# Substitutions in a minibinder against an abasic site processing protein

The site considered here, on the abasic site processing protein from Alphaproteobacteria, poses a mixed chemical problem. Exposed backbone groups and nonpolar side chains lie among lysines and arginines, so a binder must cover the nonpolar surface while replacing the hydrogen bonds that polar groups would otherwise make with water.

Target sequence: MCGRFTLYDLSKFNININYEFKPNFNISPGSSILILNENKLPIIINWGITANWSEKVKIFNSRSETLMVKKSFNNTKRCIFLANGYYEWKRIGQNKIPFYHFLSDEIMFFAGIYNDDGACIVTRESYSKINRIHSRQPVLLNYDNFNTWFDKTHDFECQFSIEMNIYEVSKSVNSVKNNSFKNIQKVKN

Starting 64-residue minibinder: MIDENDYDFYRDNGFYFLKIKDGESFMFPDNVDPPDFIEYDGKKYSLEIFEKDGKPKIILTEIQ

In silico complex, binder last:
Amino acid sequence: MCGRFTLYDLSKFNININYEFKPNFNISPGSSILILNENKLPIIINWGITANWSEKVKIFNSRSETLMVKKSFNNTKRCIFLANGYYEWKRIGQNKIPFYHFLSDEIMFFAGIYNDDGACIVTRESYSKINRIHSRQPVLLNYDNFNTWFDKTHDFECQFSIEMNIYEVSKSVNSVKNNSFKNIQKVKN
Amino acid sequence: MIDENDYDFYRDNGFYFLKIKDGESFMFPDNVDPPDFIEYDGKKYSLEIFEKDGKPKIILTEIQ
Repeated sequence: MCGRFTLYDLSKFNININYEFKPNFNISPGSSILILNENKLPIIINWGITANWSEKVKIFNSRSETLMVKKSFNNTKRCIFLANGYYEWKRIGQNKIPFYHFLSDEIMFFAGIYNDDGACIVTRESYSKINRIHSRQPVLLNYDNFNTWFDKTHDFECQFSIEMNIYEVSKSVNSVKNNSFKNIQKVKN
Repeated sequence: MIDENDYDFYRDNGFYFLKIKDGESFMFPDNVDPPDFIEYDGKKYSLEIFEKDGKPKIILTEIQ
């Protein structure tokens, strides 16, 4: 499941914003993030939706398989998260090894949901190279399938042919306070 | 029952994070009383949080 991503080069998205953009190589749940709302306009929102069963609990991902039936997501609209890439951890024995995932153009769109309070990344069962790292992945979109996501069709093929680049990075990314371009550097074996 | 191998639990930046394998992922503040329960897979689980070897740990016990 996607719980960490990067947005360090906004120029790749051709988006106009009214504030100073600050590169981030370790975006974490609970932070303010940039999304495209249901009208495809950029807004800032908190990453996390308050659970319907506890005012203390934020949910930061939502499974595509069940999002339409979960009460916590009843009053949400669809959105798109912007990222240059994301991290996922592979369990090897008792170790959890972080891997950076990115496309060759460094442009990623995650299917998301949001309400007045916050946003979640929508996840799915992983495929291909991504499945070698983790059983879950974000639902990835591109410029050709945005309208399919916003059409609110459940269980649709949002995943299109995607060539993912994946490599191991330093465990320094494990702490959300480490915000350095070194987080996306491939580690030496 | 949720096996300890079926979730990750850690503290960072003023929050506890609970990431359940094949489920949703949750966060809640580390500086107030924890929630009375979490909901997972249609079931409620009470939370007991403690420290071991300088790391936070959690016990999830199914309740009504």

All structures and outcomes are computed, and they describe predicted interface quality without any support from experiment.

In the starting model, binder strand 3 pairs with the backbone of target K58 and F60. The following loop and strand 4 lie against target W53, K56 and V57, while strand 1 reaches target R91, K96 and V176. Each variant is made from, and compared with, the best design so far, called the working design.

## D22->T and E24->W

With D22->T and E24->W, computed binding goes down sharply. In the working design, the loop backbone at binder D22 hydrogen-bonds to target R63, and binder E24 on strand 3 rests against target I59 and forms a salt bridge with K70. Tryptophan removes that charge pairing and adds bulk, but the variant cannot be placed reliably, so neither substitution can be singled out.

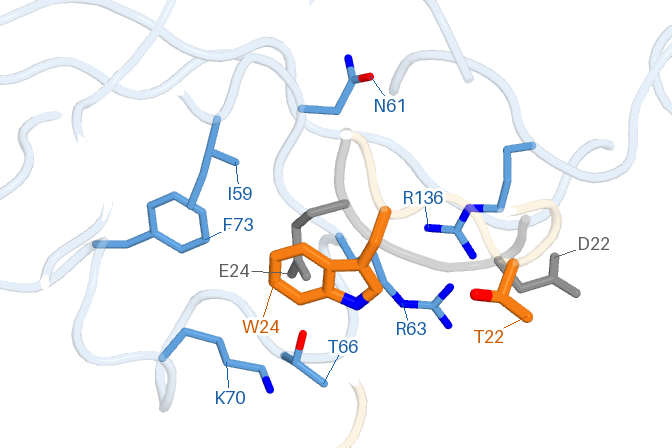
E24->W and D22->T, with old side chains in gray, new ones in orange, and target residues including I59, R63 and K70 in blue. Here and below, any dashes link polar atoms that lie close in one sampled model; the discussion ignores those that don't recur across predictions.

## F26->W and P35->H

The pair F26->W and P35->H is expected to hurt badly. Binder F26, on strand 3, nestles among target W53, V57 and I59, and binder P35 meets the same valine from a loop. The variant has no dependable bound model. A larger ring at 26 or a more polar, flexible residue at 35 could spoil this nonpolar cluster.

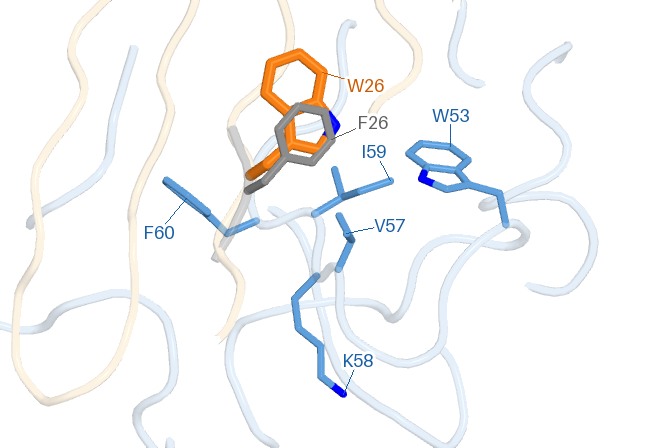
F26->W with target W53, V57 and I59.

## D8->A and E39->L

Predicted affinity decreases with D8->A and E39->L. On strand 1, binder D8 forms salt bridges with target R91 and K96, whereas alanine only grazes K96. Binder position 39, on strand 4, lies against target W53 with either side chain. The backbone of binder S25 also loses its hydrogen bond to target N61. The missing salt bridges are the likeliest cause, although this pair does not isolate them.

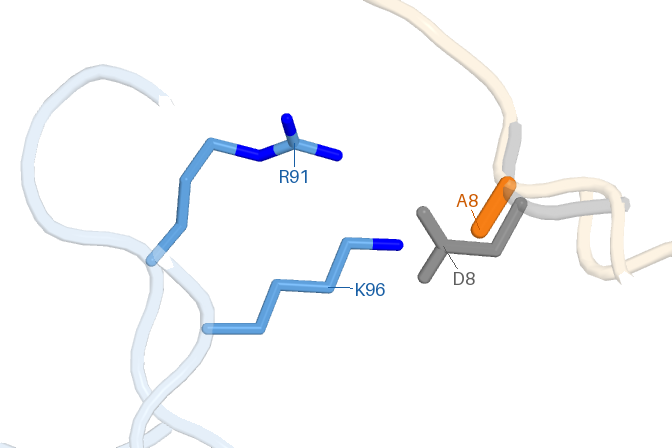
D8->A with target R91 and K96.

## G23->Q and E24->W

Combining G23->Q with E24->W gives a variant that is far inferior by the score. Binder G23, on strand 3, originally only brushes target N61 and R63, next to the salt bridge between binder E24 and target K70. No trustworthy arrangement emerges for the new residues. E24->W now appears in two large losses, which casts suspicion on it without clearing its partners.

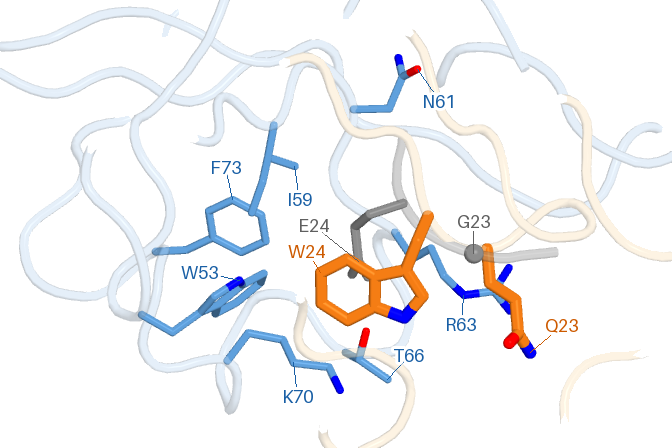
E24->W and G23->Q with target I59, N61, R63 and K70.

## N13->Q and S25->F

The modelled interface deteriorates with N13->Q and S25->F. Binder loop position 13 touches target V176 either way. On strand 3, binder F25 keeps the backbone pairing with target F60 and spreads onto M1, G3 and P29, but serine's hydrogen bonds to target N61 disappear. Binder D12 also parts from target V176, and binder M27 from target P29. The ring may gain its packing by displacing other parts of the interface.

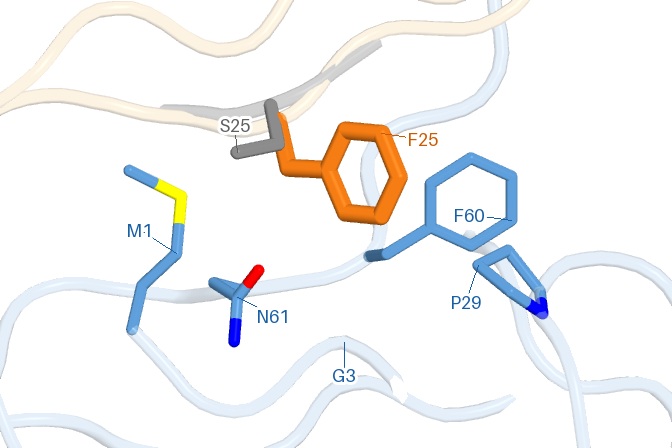
S25->F with target M1, G3, P29, F60 and N61.

## F17->W and E24->Q

F17->W together with E24->Q decreases predicted affinity steeply. Binder F17, on strand 2, sits against target P29 and F60, where tryptophan may be too large. Glutamine at binder position 24 keeps roughly the shape of glutamate but lacks the charge that attracts target K70. Both explanations are tentative, because the variant's placement is uncertain.

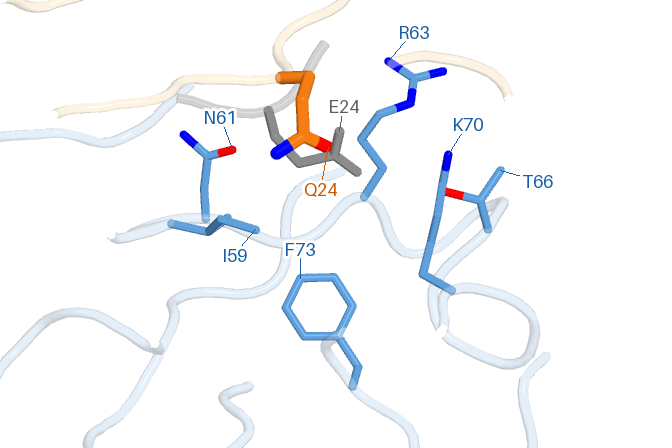
E24->Q with target I59, R63 and K70.

## K19->E

Computed binding goes up with K19->E alone. This strand 2 residue lies against target M1 as lysine and against target F60 as glutamate. An acid plausibly suits the surroundings better, since the site is rich in basic residues and M1 carries the target's amino terminus. The variant replaces the starting sequence as the working design.

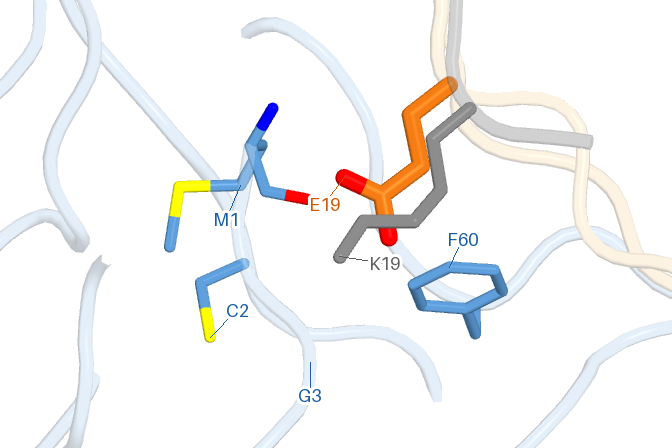
K19->E with target M1, C2, G3 and F60.

## S25->G and D33->P

Adding S25->G and D33->P improves the modelled interface. Binder G25 gives up serine's packing and side-chain hydrogen bond, yet still pairs with target F60 and now bonds to target N61 through its backbone. Binder P33 preserves the loop's backbone hydrogen bond to target K56, while binder M27 loses touch with target F60. Glycine may let the strands settle together, and proline may stiffen the loop. Their effects cannot be separated, and both are carried forward.

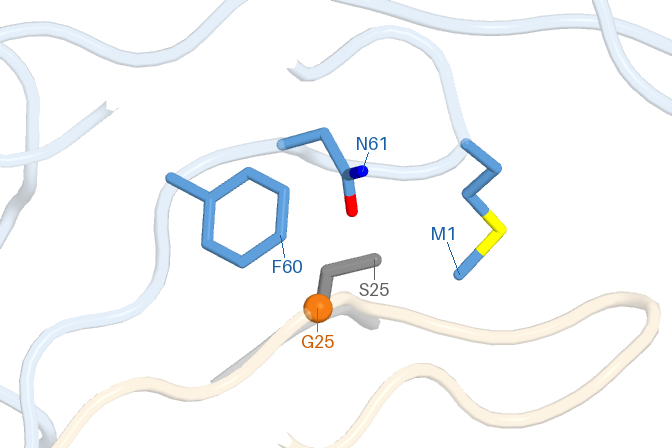
S25->G with target M1, F60 and N61.

## F37->Y

F37->Y leaves predicted affinity essentially unchanged. Either ring at this binder loop position leans on target W53, and the added hydroxyl finds no evident partner on the target. The working design keeps phenylalanine.

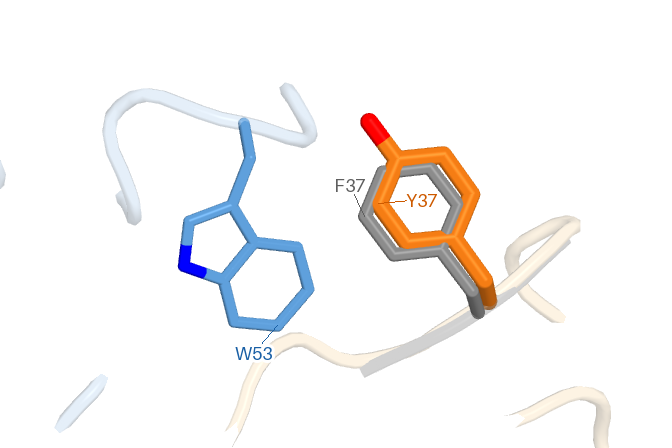
F37->Y with target W53.

## E39->L

On its own, E39->L is about level with the working design by the score. Leucine contacts target W53 as glutamate does, suggesting that a few aliphatic carbons suffice at this strand 4 position. The result also points to D8->A as the cause of the earlier paired loss, although the background has since changed. Glutamate is retained.

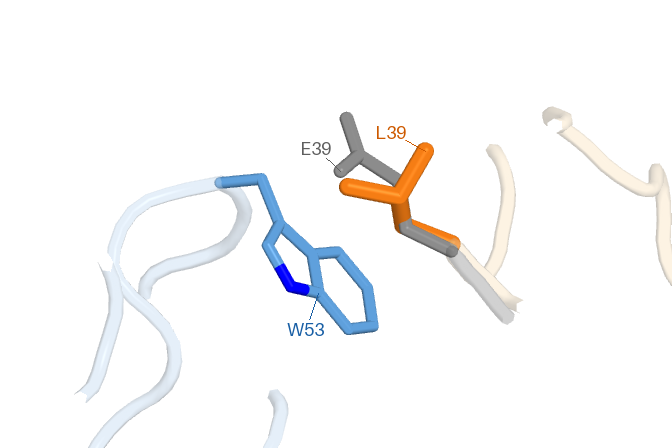
E39->L with target W53.

## I38->T

I38->T is expected to hurt binding. Binder I38, on strand 4, presses against target W53, which threonine scarcely reaches. The smaller, more polar side chain probably leaves part of the indole uncovered, and the working design keeps isoleucine.

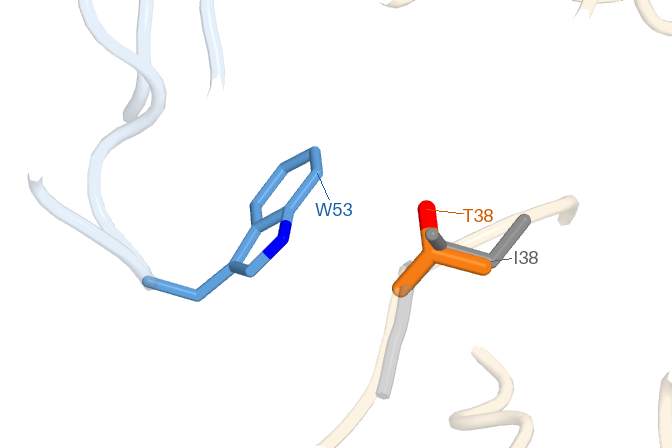
I38->T with target W53.

## D12->S

Computed binding holds roughly steady with D12->S. In the working design, binder D12 on strand 1 forms a salt bridge with target R4, touches target V176 and hydrogen-bonds to its backbone. Serine only skims target N174 and V176. Binder D8 also loses its packing against target K96, and binder D22 its bond to target R63. These losses do not explain the neutral result. Aspartate stays.

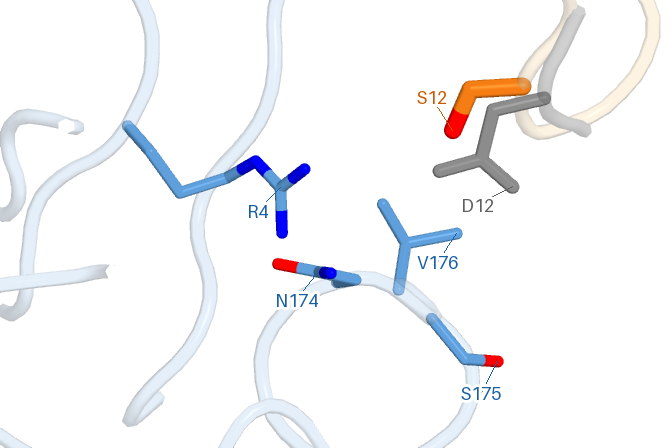
D12->S with target R4, N174, S175 and V176.

## Y7->F and M27->L

Predicted affinity increases with Y7->F and M27->L. On strand 1, binder Y7 makes a backbone hydrogen bond to target R91, whereas F7 has no lasting target contact. On strand 3, binder L27 keeps methionine's packing against target P29 and K58 and the backbone pairing with K58, and trades contact with target G30 for F60. Branched, less flexible leucine may fit this patch better, but a contribution from position 7 cannot be excluded. Both substitutions enter the working design.

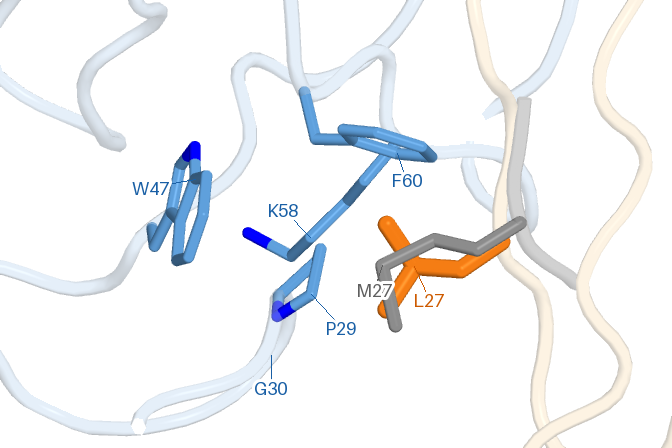
M27->L with target P29, G30, K58 and F60.

## F15->E and E39->F

The modelled interface deteriorates severely under F15->E and E39->F. Binder F15, on strand 2, covers target G30, while glutamate makes only a glancing contact with target P29. Binder F39 still meets target W53. Elsewhere, binder L27 loses target P29 and F60, and binder P33 loses its bond to target K56, although binder V32 gains contact with that lysine. A charge beside the nonpolar patch, or extra bulk at 39, may shift the binder out of position.

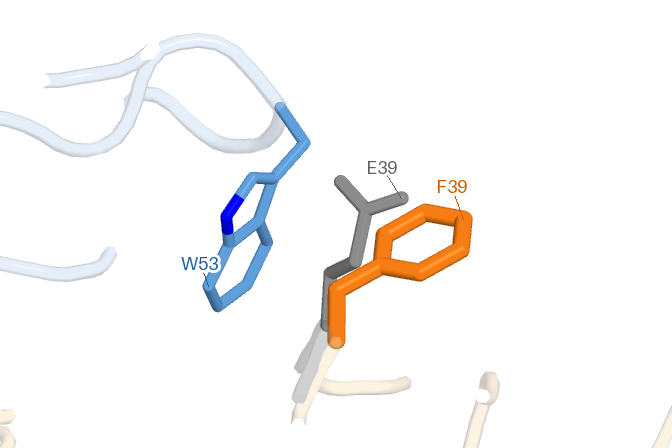
E39->F with target W53.

## E19->V and E24->R

With E19->V and E24->R, computed binding goes down by a wide margin. Binder E19 now hydrogen-bonds to the backbone of target M1 and rests on target F60, whereas valine merely touches M1. Arginine at binder position 24 gives up the packing against target I59 and K70, and replaces the salt bridge with a positive charge near target R63 and K70. Binder G23 gains a backbone bond to target N61, but binder D22 loses its bond to target S135. Repulsion is a likely contributor, though the substitutions are not tested separately.

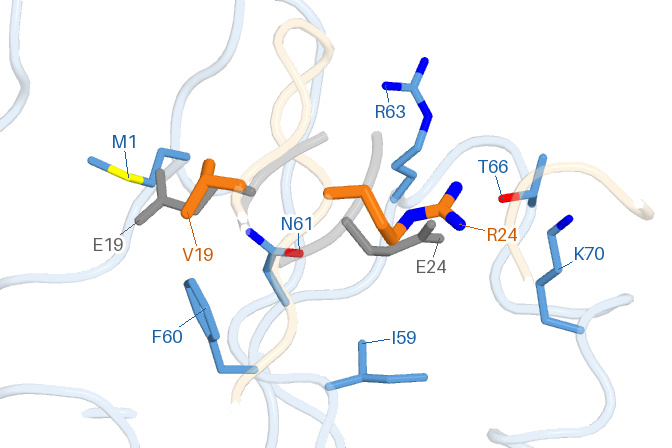
E24->R and E19->V with target M1, I59, F60, R63 and K70.

## Y7->F, K19->E, S25->G, M27->L and D33->P together

The best design overall carries these five substitutions. It is far superior to the starting design by the score, and its interface is predicted with confidence.

Final sequence: MIDENDFDFYRDNGFYFLEIKDGEGFLFPDNVPPPDFIEYDGKKYSLEIFEKDGKPKIILTEIQ

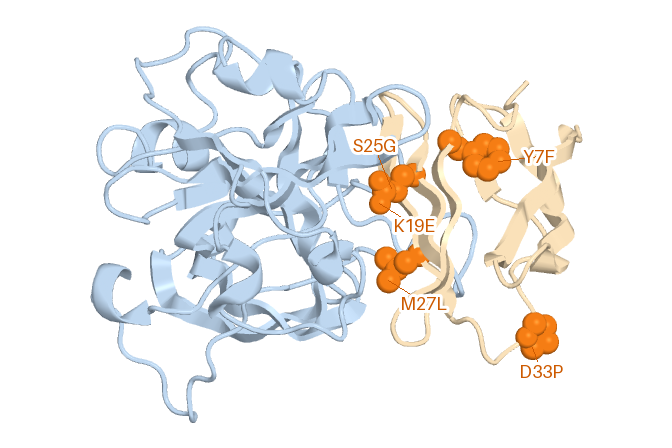
The final complex, with the target in pale blue, the binder in pale orange, and side chains that differ from the start as orange spheres.

The predictions favor a binder whose strand 3 pairs with the backbone of target K58 and F60, flanked by nonpolar side chains of fitting size. Binder F26 and I38 cover target W53, while binder F15, F17 and L27 cover the patch around target P29 and G30. Glycine at 25, leucine at 27, proline at 33 and phenylalanine at 7 are favored, though only on evidence from paired substitutions. Acids are preferred at binder position 19, near target M1, and probably at 8, facing target R91 and K96, and at 24, facing target K70. Binder positions 12, 37 and 39 tolerate serine, tyrosine and leucine, respectively, without gain.

The predictions argue against a small polar residue at binder position 38. Less directly, they disfavor removing or reversing the charges at 8 and 24, introducing a charge at 15, or adding aromatic bulk at 17, 25 and 26.